Side-chain changes in a minibinder against a DUF1890 protein

The target is an archaeal DUF1890 domain-containing protein.

Target sequence: MSNPDALLLMGCPEVPVQMSLVLYLSGALRDKGLKVFIAGNPAALNLARVADRKRCYLGRLIELERTIADIVEGRRSFGICFAFAHNDAGITYAATVRALLPEARFFVIIFGRNAEELAGTVDFDAEKIAERAVHNPLGLKKKIDEVLTWAV

Starting binder sequence: SNGNYILTVSVIDFDDNVREKEIEISSIDLTVEELIEIAKNEGALDPDFDLDMIEFVVDVFQEVGGEPERWVFIVYKDKDGNEKALIMRIRKQ

Predicted starting complex, target first:
């Protein structure tokens, strides 16, 4: 991978699945030598700061609007992006960032009670990972592990 | 903190089979190791569970409606090699 920077884009705040897997994926990508950036709205970032109190997993936290501005102005680019979504807002965040990163390897990780229906609303070019993961992270983690093996 | 908290211990396998138990505890600030020992002693977690089985741990404190809440997420492999999730949620009664 020529660009070692990875972007993890959080949807709206959510603890059982999103927060745990964002920490896991961030740690795994860092172990592979990538520089990891975590983008989210202010509420999601506040949760992430308290979740990784010892700074063991997360890369650099950046507000979503700042991330978008930095990409638009050419100050940042990413070779790979993982966008988490459990509602329409998360899908909208993913669509926006995908449009700004047309060359990135781009994954949308869709979870929650309505994951299948949400996956059907994705009308932009992205690799989709979807699981009805309300509280149980294991199915989604398994799919993430497969991506880490073959694509990173 | 002081008070009445409910510790919900959930053990979930890949197929979404869930075993869950609620335990009354008096502090949200216990260590992850202490919470595991409580879960084992109360029958919510296999007494043969060993810290060496743990693949990763996420320990999250947050405030919900002005009250403290904690989530501890543990993914582990049991002695048969099966991956499981141990989820310990603590909230005020």
């Amino acid at each position: 991978m020529s660009n070692p920077d990875a972007l993890l884009l959080m949807g709206c705040p959510e603890v059982p699945v999103q927060m745990s897997l964002v920490l896991y994926l961030s740690g795994a990508l860092r172990d592979k030598g990538l520089k990891v950036f975590i983008a989210g709205n202010p509420a999601a970032l506040n949760l992430a700061r308290v979740a990784d109190r010892k700074r063991c997993y997360l890369g650099r936290l950046i507000e979503l609007e700042r991330t978008i501005a930095d990409i638009v102005e050419g100050r940042r680019s990413f070779g790979i992006c993982f966008a988490f979504a459990h509602n329409d807002a998360g899908i909208t965040y993913a669509a926006t960032v995908r449009a700004l990163l047309p060359e990135a390897r781009f994954f949308v990780i869709i979870f929650g009670r309505n994951a299948e229906e949400l996956a059907g609303t994705v009308d932009f070019d992205a690799e989709k990972i979807a699981e009805r993961a309300v509280h149980n992270p294991l199915g989604l983690k398994k799919k993430i592990d497969e991506v880490l093996t073959w694509a990173v | 903190s002081n008070g009445n908290y409910i510790l919900t211990v959930s053990v979930i396998d890949f197929d979404d089979n869930v075993r869950e138990k609620e335990i009354e505890i008096s502090s949200i600030d216990l260590t992850v190791e202490e919470l595991i020992e409580i879960a084992k002693n109360e029958g919510a977690l296999d007494p043969d569970f060993d810290l060496d089985m743990i693949e990763f741990v996420v320990d999250v404190f947050q405030e919900v409606g002005g009250e403290p809440e904690r989530w501890v997420f543990i993914v582990y492999k049991d002695k048969d090699g099966n991956e499981k999730a141990l989820i310990m949620r603590i909230r005020k009664q």

All structures here are predictions, and every statement about binding comes from a computed assessment of the interface, not from a measurement.

The first variant changes the starting binder by Phe73Ile, in strand 4, and computed binding goes up sharply. The phenylalanine lay against the target's Val15, Pro16 and Ser20. Isoleucine keeps Pro16 and Ser20, and the binder's Phe56 now reaches Ser20 too. A smaller hydrophobic side chain may let the sheet settle better against this target helix. This variant becomes the reference, the design that later changes are built on and compared with until another improves on it.

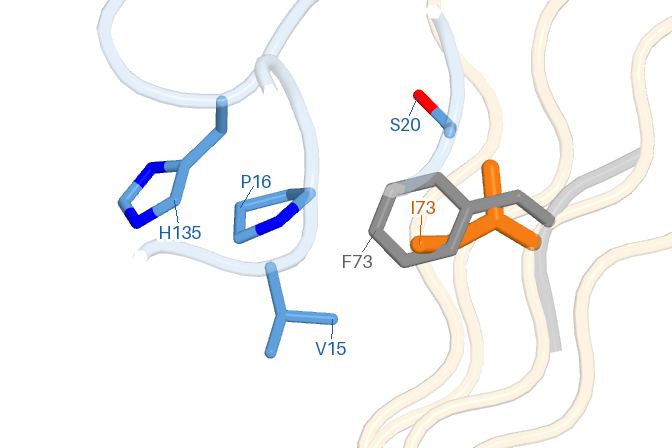
Phe73Ile, with the old side chain in gray, the new one in orange and the target's Val15, Pro16, Ser20 and His135 in blue. The close-ups each come from a single predicted structure, whose polar contacts are dashed; only those that persist from model to model count as bonds in the text.

Variant 2 combines Phe61Gln in strand 3 with Glu83Leu in strand 5. Computed binding goes down, and neither change is kept. Position 61 trades its contact with the target's Arg53 for a faint one with Val50. Leu83 still meets the target's Leu138 but cannot form the glutamate's salt bridge to Lys141. Losing that charge pair is a plausible cost, though the two changes cannot be separated here.

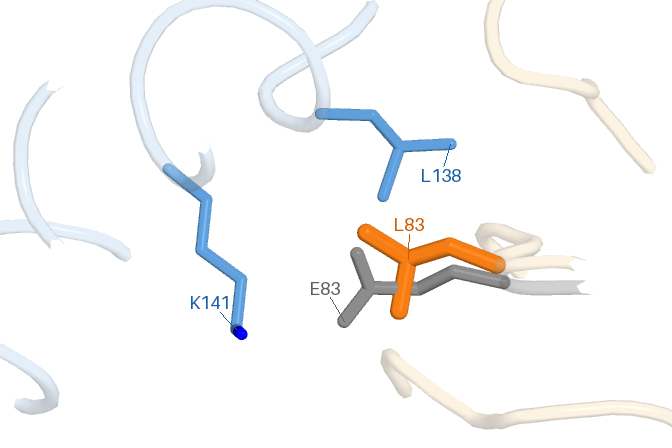
Glu83Leu beside the target's Leu138 and Lys141.

Variant 3 carries Phe14Asn in a loop and Asp59Glu in strand 3, and computed binding falls. The ring of Phe14 covered the target's Leu138, Gly139 and Lys142, whereas asparagine only grazes Leu138. Glu59 keeps the negative charge but loses the salt bridge to the target's Arg53, perhaps because the longer side chain misplaces it. Either change could be responsible, and the reference stands.

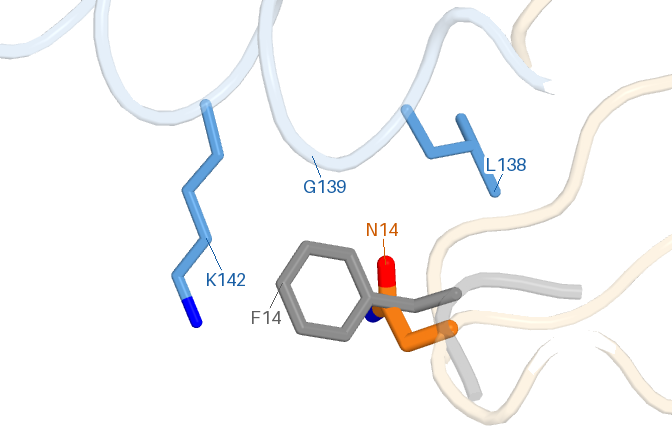
Phe14Asn with the target's Leu138, Gly139 and Lys142.

Variant 4 pairs Ile12Tyr in strand 1 with Phe56Val in strand 3, and computed binding goes up. Tyr12 keeps the contact with the target's Asn136 and extends to His135, whose ring is a natural partner for an aromatic side chain. Val56 stays against the target's Tyr24 and Tyr57, giving up Ser20 and Lys141 for Leu23. Nearby, the binder's Asp59 gains a hydrogen bond between its backbone and that of the target's Ala51. This comparison cannot divide the credit, and both changes pass into the new reference.

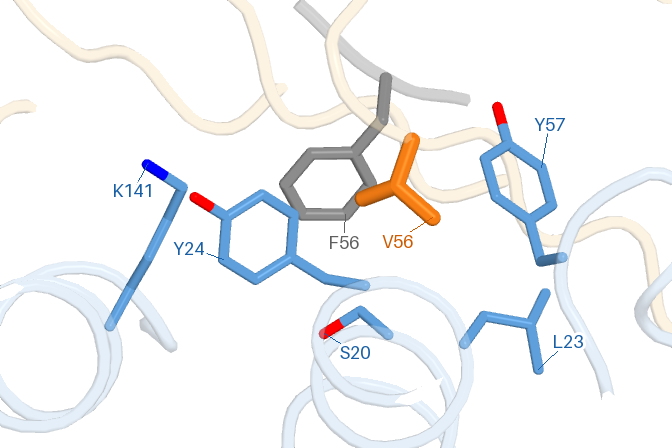
Phe56Val among the target's Ser20, Leu23, Tyr24, Tyr57 and Lys141.

With Val56Leu, variant 5 leaves computed binding about level. Leucine keeps the target's Tyr57 but touches Ser20 in place of Leu23 and Tyr24. The backbone hydrogen bonds from the binder's Val57 and Asp59 to the target also drop out, and the contacts do not explain why this costs so little. Valine stays.

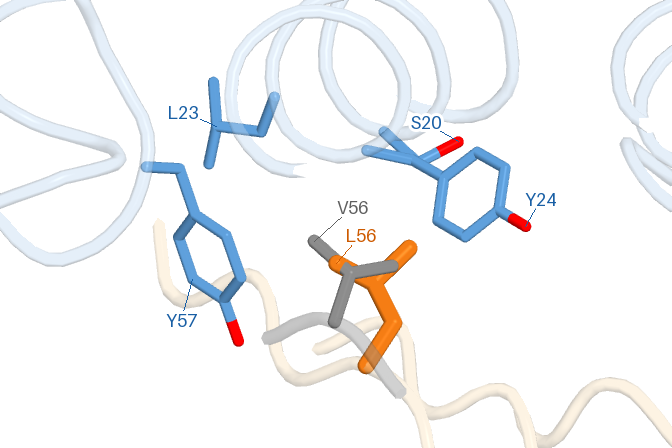
Val56Leu with the target's Ser20, Leu23, Tyr24 and Tyr57.

Variant 6 introduces Val58Ile in strand 3 along with Glu83Asp. Computed binding goes down, so both are set aside. Val58 sat against the target's Met19 and Ser20, while isoleucine meets Ser20, Leu23 and Tyr57, and the binder's Asp59 loses its backbone bond to the target's Ala51. The shorter Asp83 loses the salt bridge to the target's Lys141 and only brushes Leu138. Extra bulk at one site and reduced reach at the other are both possible causes.

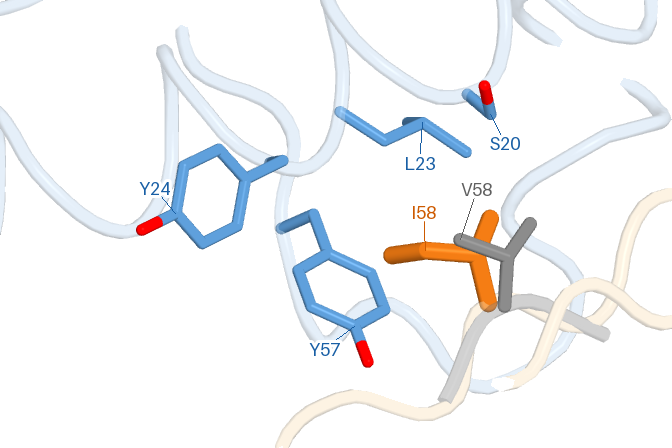
Val58Ile, with the old binder laid onto the new pose, near the target's Ser20, Leu23, Tyr24 and Tyr57.

Variant 7 makes the single change Phe61Pro, and computed binding rises. In the reference, Phe61 only skimmed the target's Val50 and Arg53, and proline has just a marginal contact with Arg53. Elsewhere, Glu33 in the binder's first helix gains a salt bridge to the target's Lys54, while the binder's Val60 leaves Val50. The benefit may be indirect, arising from a more restricted backbone or the removal of a little-used ring. This variant is now the reference.

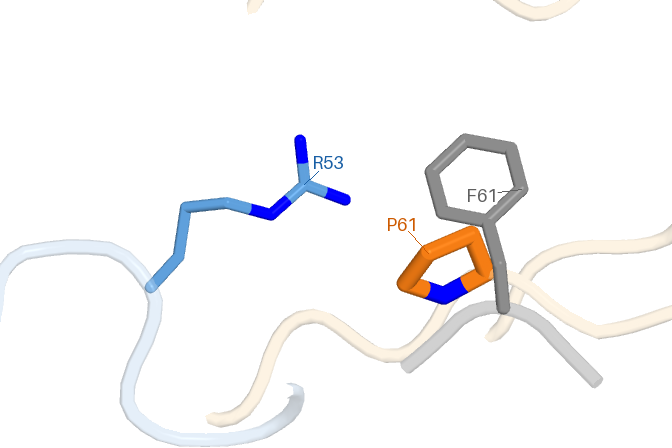
Phe61Pro next to the target's Arg53.

In variant 8, Val57Ala in strand 3 sends computed binding down. Both residues make the backbone hydrogen bond to the target's Tyr57, so that bond does not explain the drop. However, the binder's Val56 loses the target's Leu23, and its Glu83 loses the target's Leu138. Valine favors a strand conformation more than alanine does and may help hold this stretch in shape. The reference keeps it.

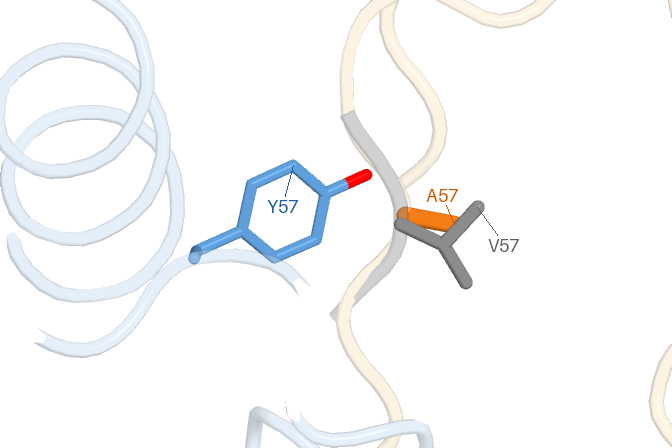
Val57Ala beside the target's Tyr57.

Variant 9 applies Val56Phe, and computed binding is essentially unchanged. The ring reaches the target's Ser20, Tyr24 and Lys141, where valine met Leu23, Tyr24 and Tyr57, and the binder's Val58 takes over the contact with Leu23. Position 56 thus seems to accept hydrophobic side chains of several sizes. Since restoring phenylalanine costs nothing evident, Ile12Tyr is the likelier source of the gain in variant 4. The reference retains Val56.

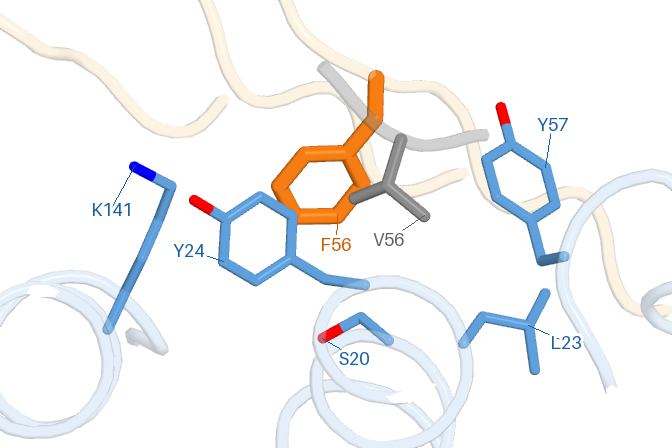
Val56Phe among the target's Ser20, Leu23, Tyr24, Tyr57 and Lys141.

Variant 10 carries Asp59Pro, and computed binding goes down steeply. The aspartate lay along the target's Arg53, formed a salt bridge with it and shared a backbone hydrogen bond with Ala51. Proline, which has neither a charge nor a backbone amide hydrogen, makes only glancing contact with the target's Val50 and Ala51. The binder's Val60 loses Ala51 as well. The change probably disturbs both the charge pairing and the backbone fit, and it is discarded.

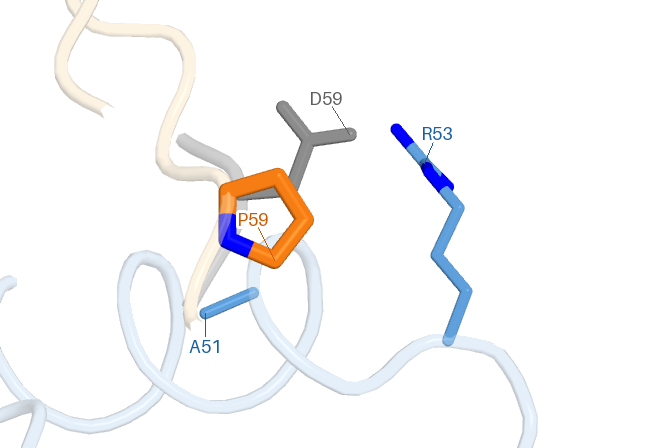
Asp59Pro with the target's Ala51 and Arg53.

Variant 11 joins Tyr12Phe to Ile73Lys, and computed binding drops far below the reference, which stays as it is. Without the hydroxyl, position 12 keeps the target's Asn136 but loses His135. Lys73 replaces hydrophobic contact with the target's Val15 and Pro16 by a hydrogen bond to the Pro16 backbone. That bond may not repay the cost of placing a charge against a nonpolar patch, although the change at position 12 could also contribute.

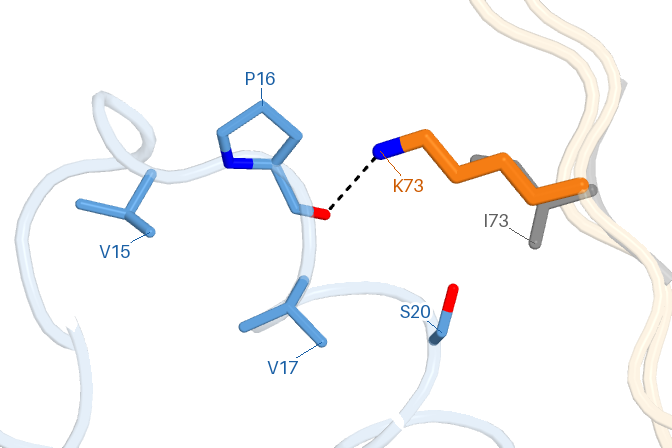
Ile73Lys near the target's Val15, Pro16, Val17 and Ser20.

Variant 12 has Glu55Lys in strand 3 and Lys84Arg in strand 5, and computed binding holds about steady. Reversing the charge at position 55 removes a salt bridge to the target's Lys141, but the new lysine rests against the target's Tyr24, which may compensate. Arg84, like the lysine before it, hardly reaches the target's Leu138. Neither change is carried forward.

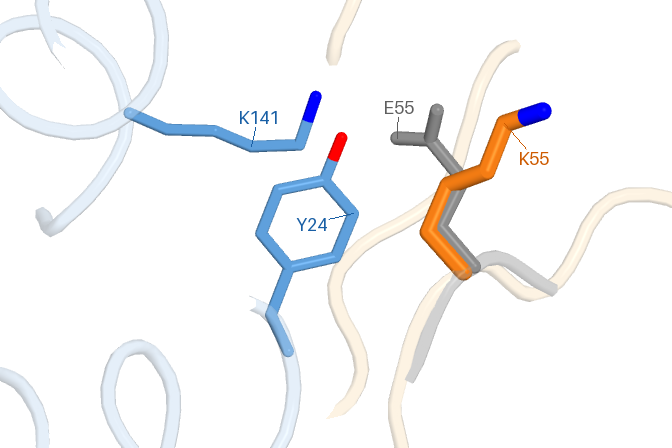
Glu55Lys with the target's Tyr24 and Lys141.

Variant 13 makes Val58Ile alone, and computed binding goes down by a large margin. As in variant 6, isoleucine keeps the target's Ser20 and leaves Met19 for Leu23 and Tyr57. The binder's Val56 loses those same new partners, and the salt bridge from its Glu33 to the target's Lys54 disappears. The site seems too snug for even one extra carbon. This change could therefore account for the decline in variant 6, leaving the effect of Glu83Asp uncertain. Val58 stays.

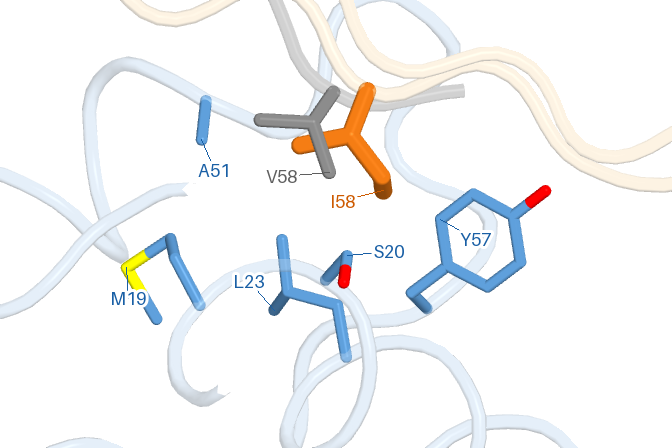
Val58Ile among the target's Met19, Ser20, Leu23, Ala51 and Tyr57.

In variant 14, Lys84Trp makes no appreciable difference to computed binding. Despite its size, tryptophan remains at the fringe of the target's Leu138, as lysine and arginine do. The side chain probably points away from the interface, where added hydrophobic surface has little to meet. The reference keeps Lys84.

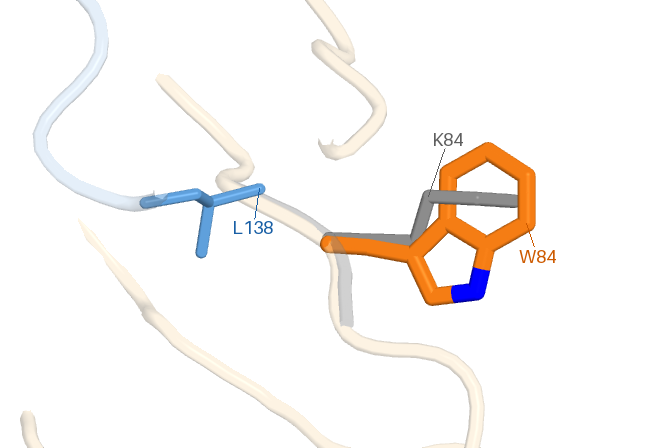
Lys84Trp near the target's Leu138.

Variant 15 combines Phe14Glu with Val56Phe, and computed binding stays about the same. Glu14 holds on to the target's Leu138 but loses Gly139 and Lys142. Phe56 again meets the target's Ser20, Tyr24 and Lys141 in place of Leu23, Tyr24 and Tyr57. Because Val56Phe was neutral alone, there is little reason to suspect that a gain is masking a loss. Neither change is adopted.

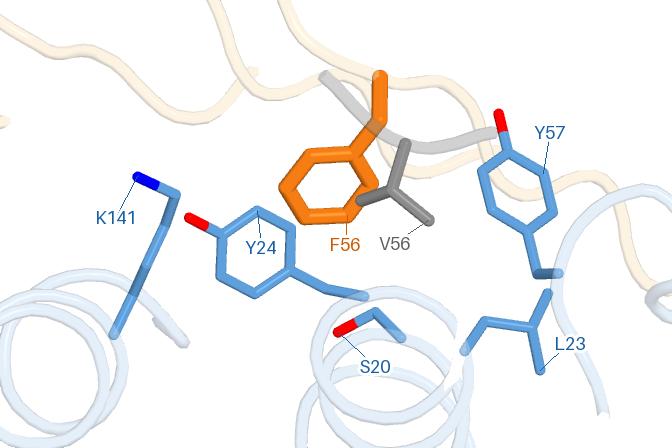
Val56Phe with the target's Ser20, Leu23, Tyr24, Tyr57 and Lys141.

Variant 16 carries Phe14Glu by itself, with no clear shift in computed binding, so the reference stands. Once more, only the contact with the target's Leu138 survives, suggesting that the ring's contacts with Gly139 and Lys142 are dispensable. That makes Asp59Glu the stronger suspect in variant 3, though asparagine at position 14 need not behave like glutamate.

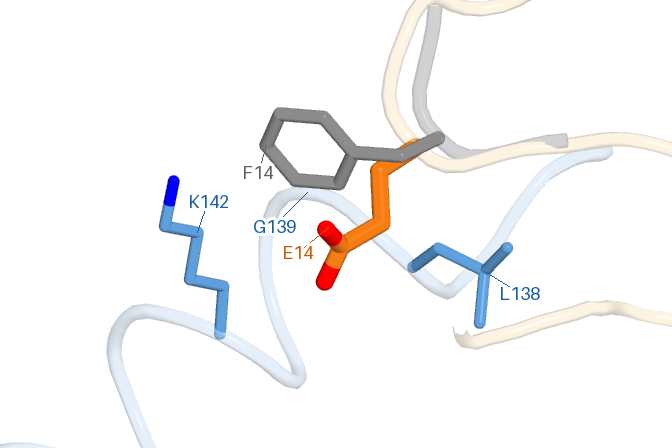
Phe14Glu beside the target's Leu138, Gly139 and Lys142.

The highest-ranked design is variant 7, which carries Ile12Tyr, Phe56Val, Phe61Pro and Phe73Ile. Its computed binding is far above that of the start, and its interface is predicted with confidence.

Final binder sequence: SNGNYILTVSVYDFDDNVREKEIEISSIDLTVEELIEIAKNEGALDPDFDLDMIEVVVDVPQEVGGEPERWVIIVYKDKDGNEKALIMRIRKQ

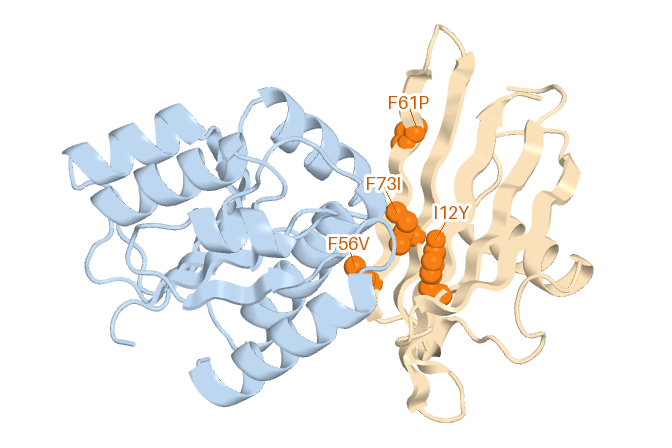
The whole final complex, with the target in pale blue, the binder in pale orange and the side chains that differ from the start as orange spheres.

The predictions favor a binder whose strand 3 fits closely against this target. They prefer valine at position 57, whose backbone bonds to the target's Tyr57, and valine at 58, against the target's Met19 and Ser20. At 59 they prefer aspartate, which pairs with the target's Arg53 and the backbone of Ala51. Proline is favored over phenylalanine at 61, at the margin of the interface. Position 73 does best with a compact hydrophobic side chain, isoleucine, on the target's Val15 and Pro16. With less certainty, since they were changed only alongside other positions, the predictions also favor Tyr12 against the target's His135 and Asn136, and Glu83 opposite its Lys141.

There is more freedom at binder position 56, where valine, leucine and phenylalanine give similar computed binding, and at 84, while 14 accepts glutamate and 55 appears to accept lysine. The predictions argue against extra bulk at 58, proline and possibly glutamate at 59, alanine at 57, and phenylalanine or, probably, lysine at 73.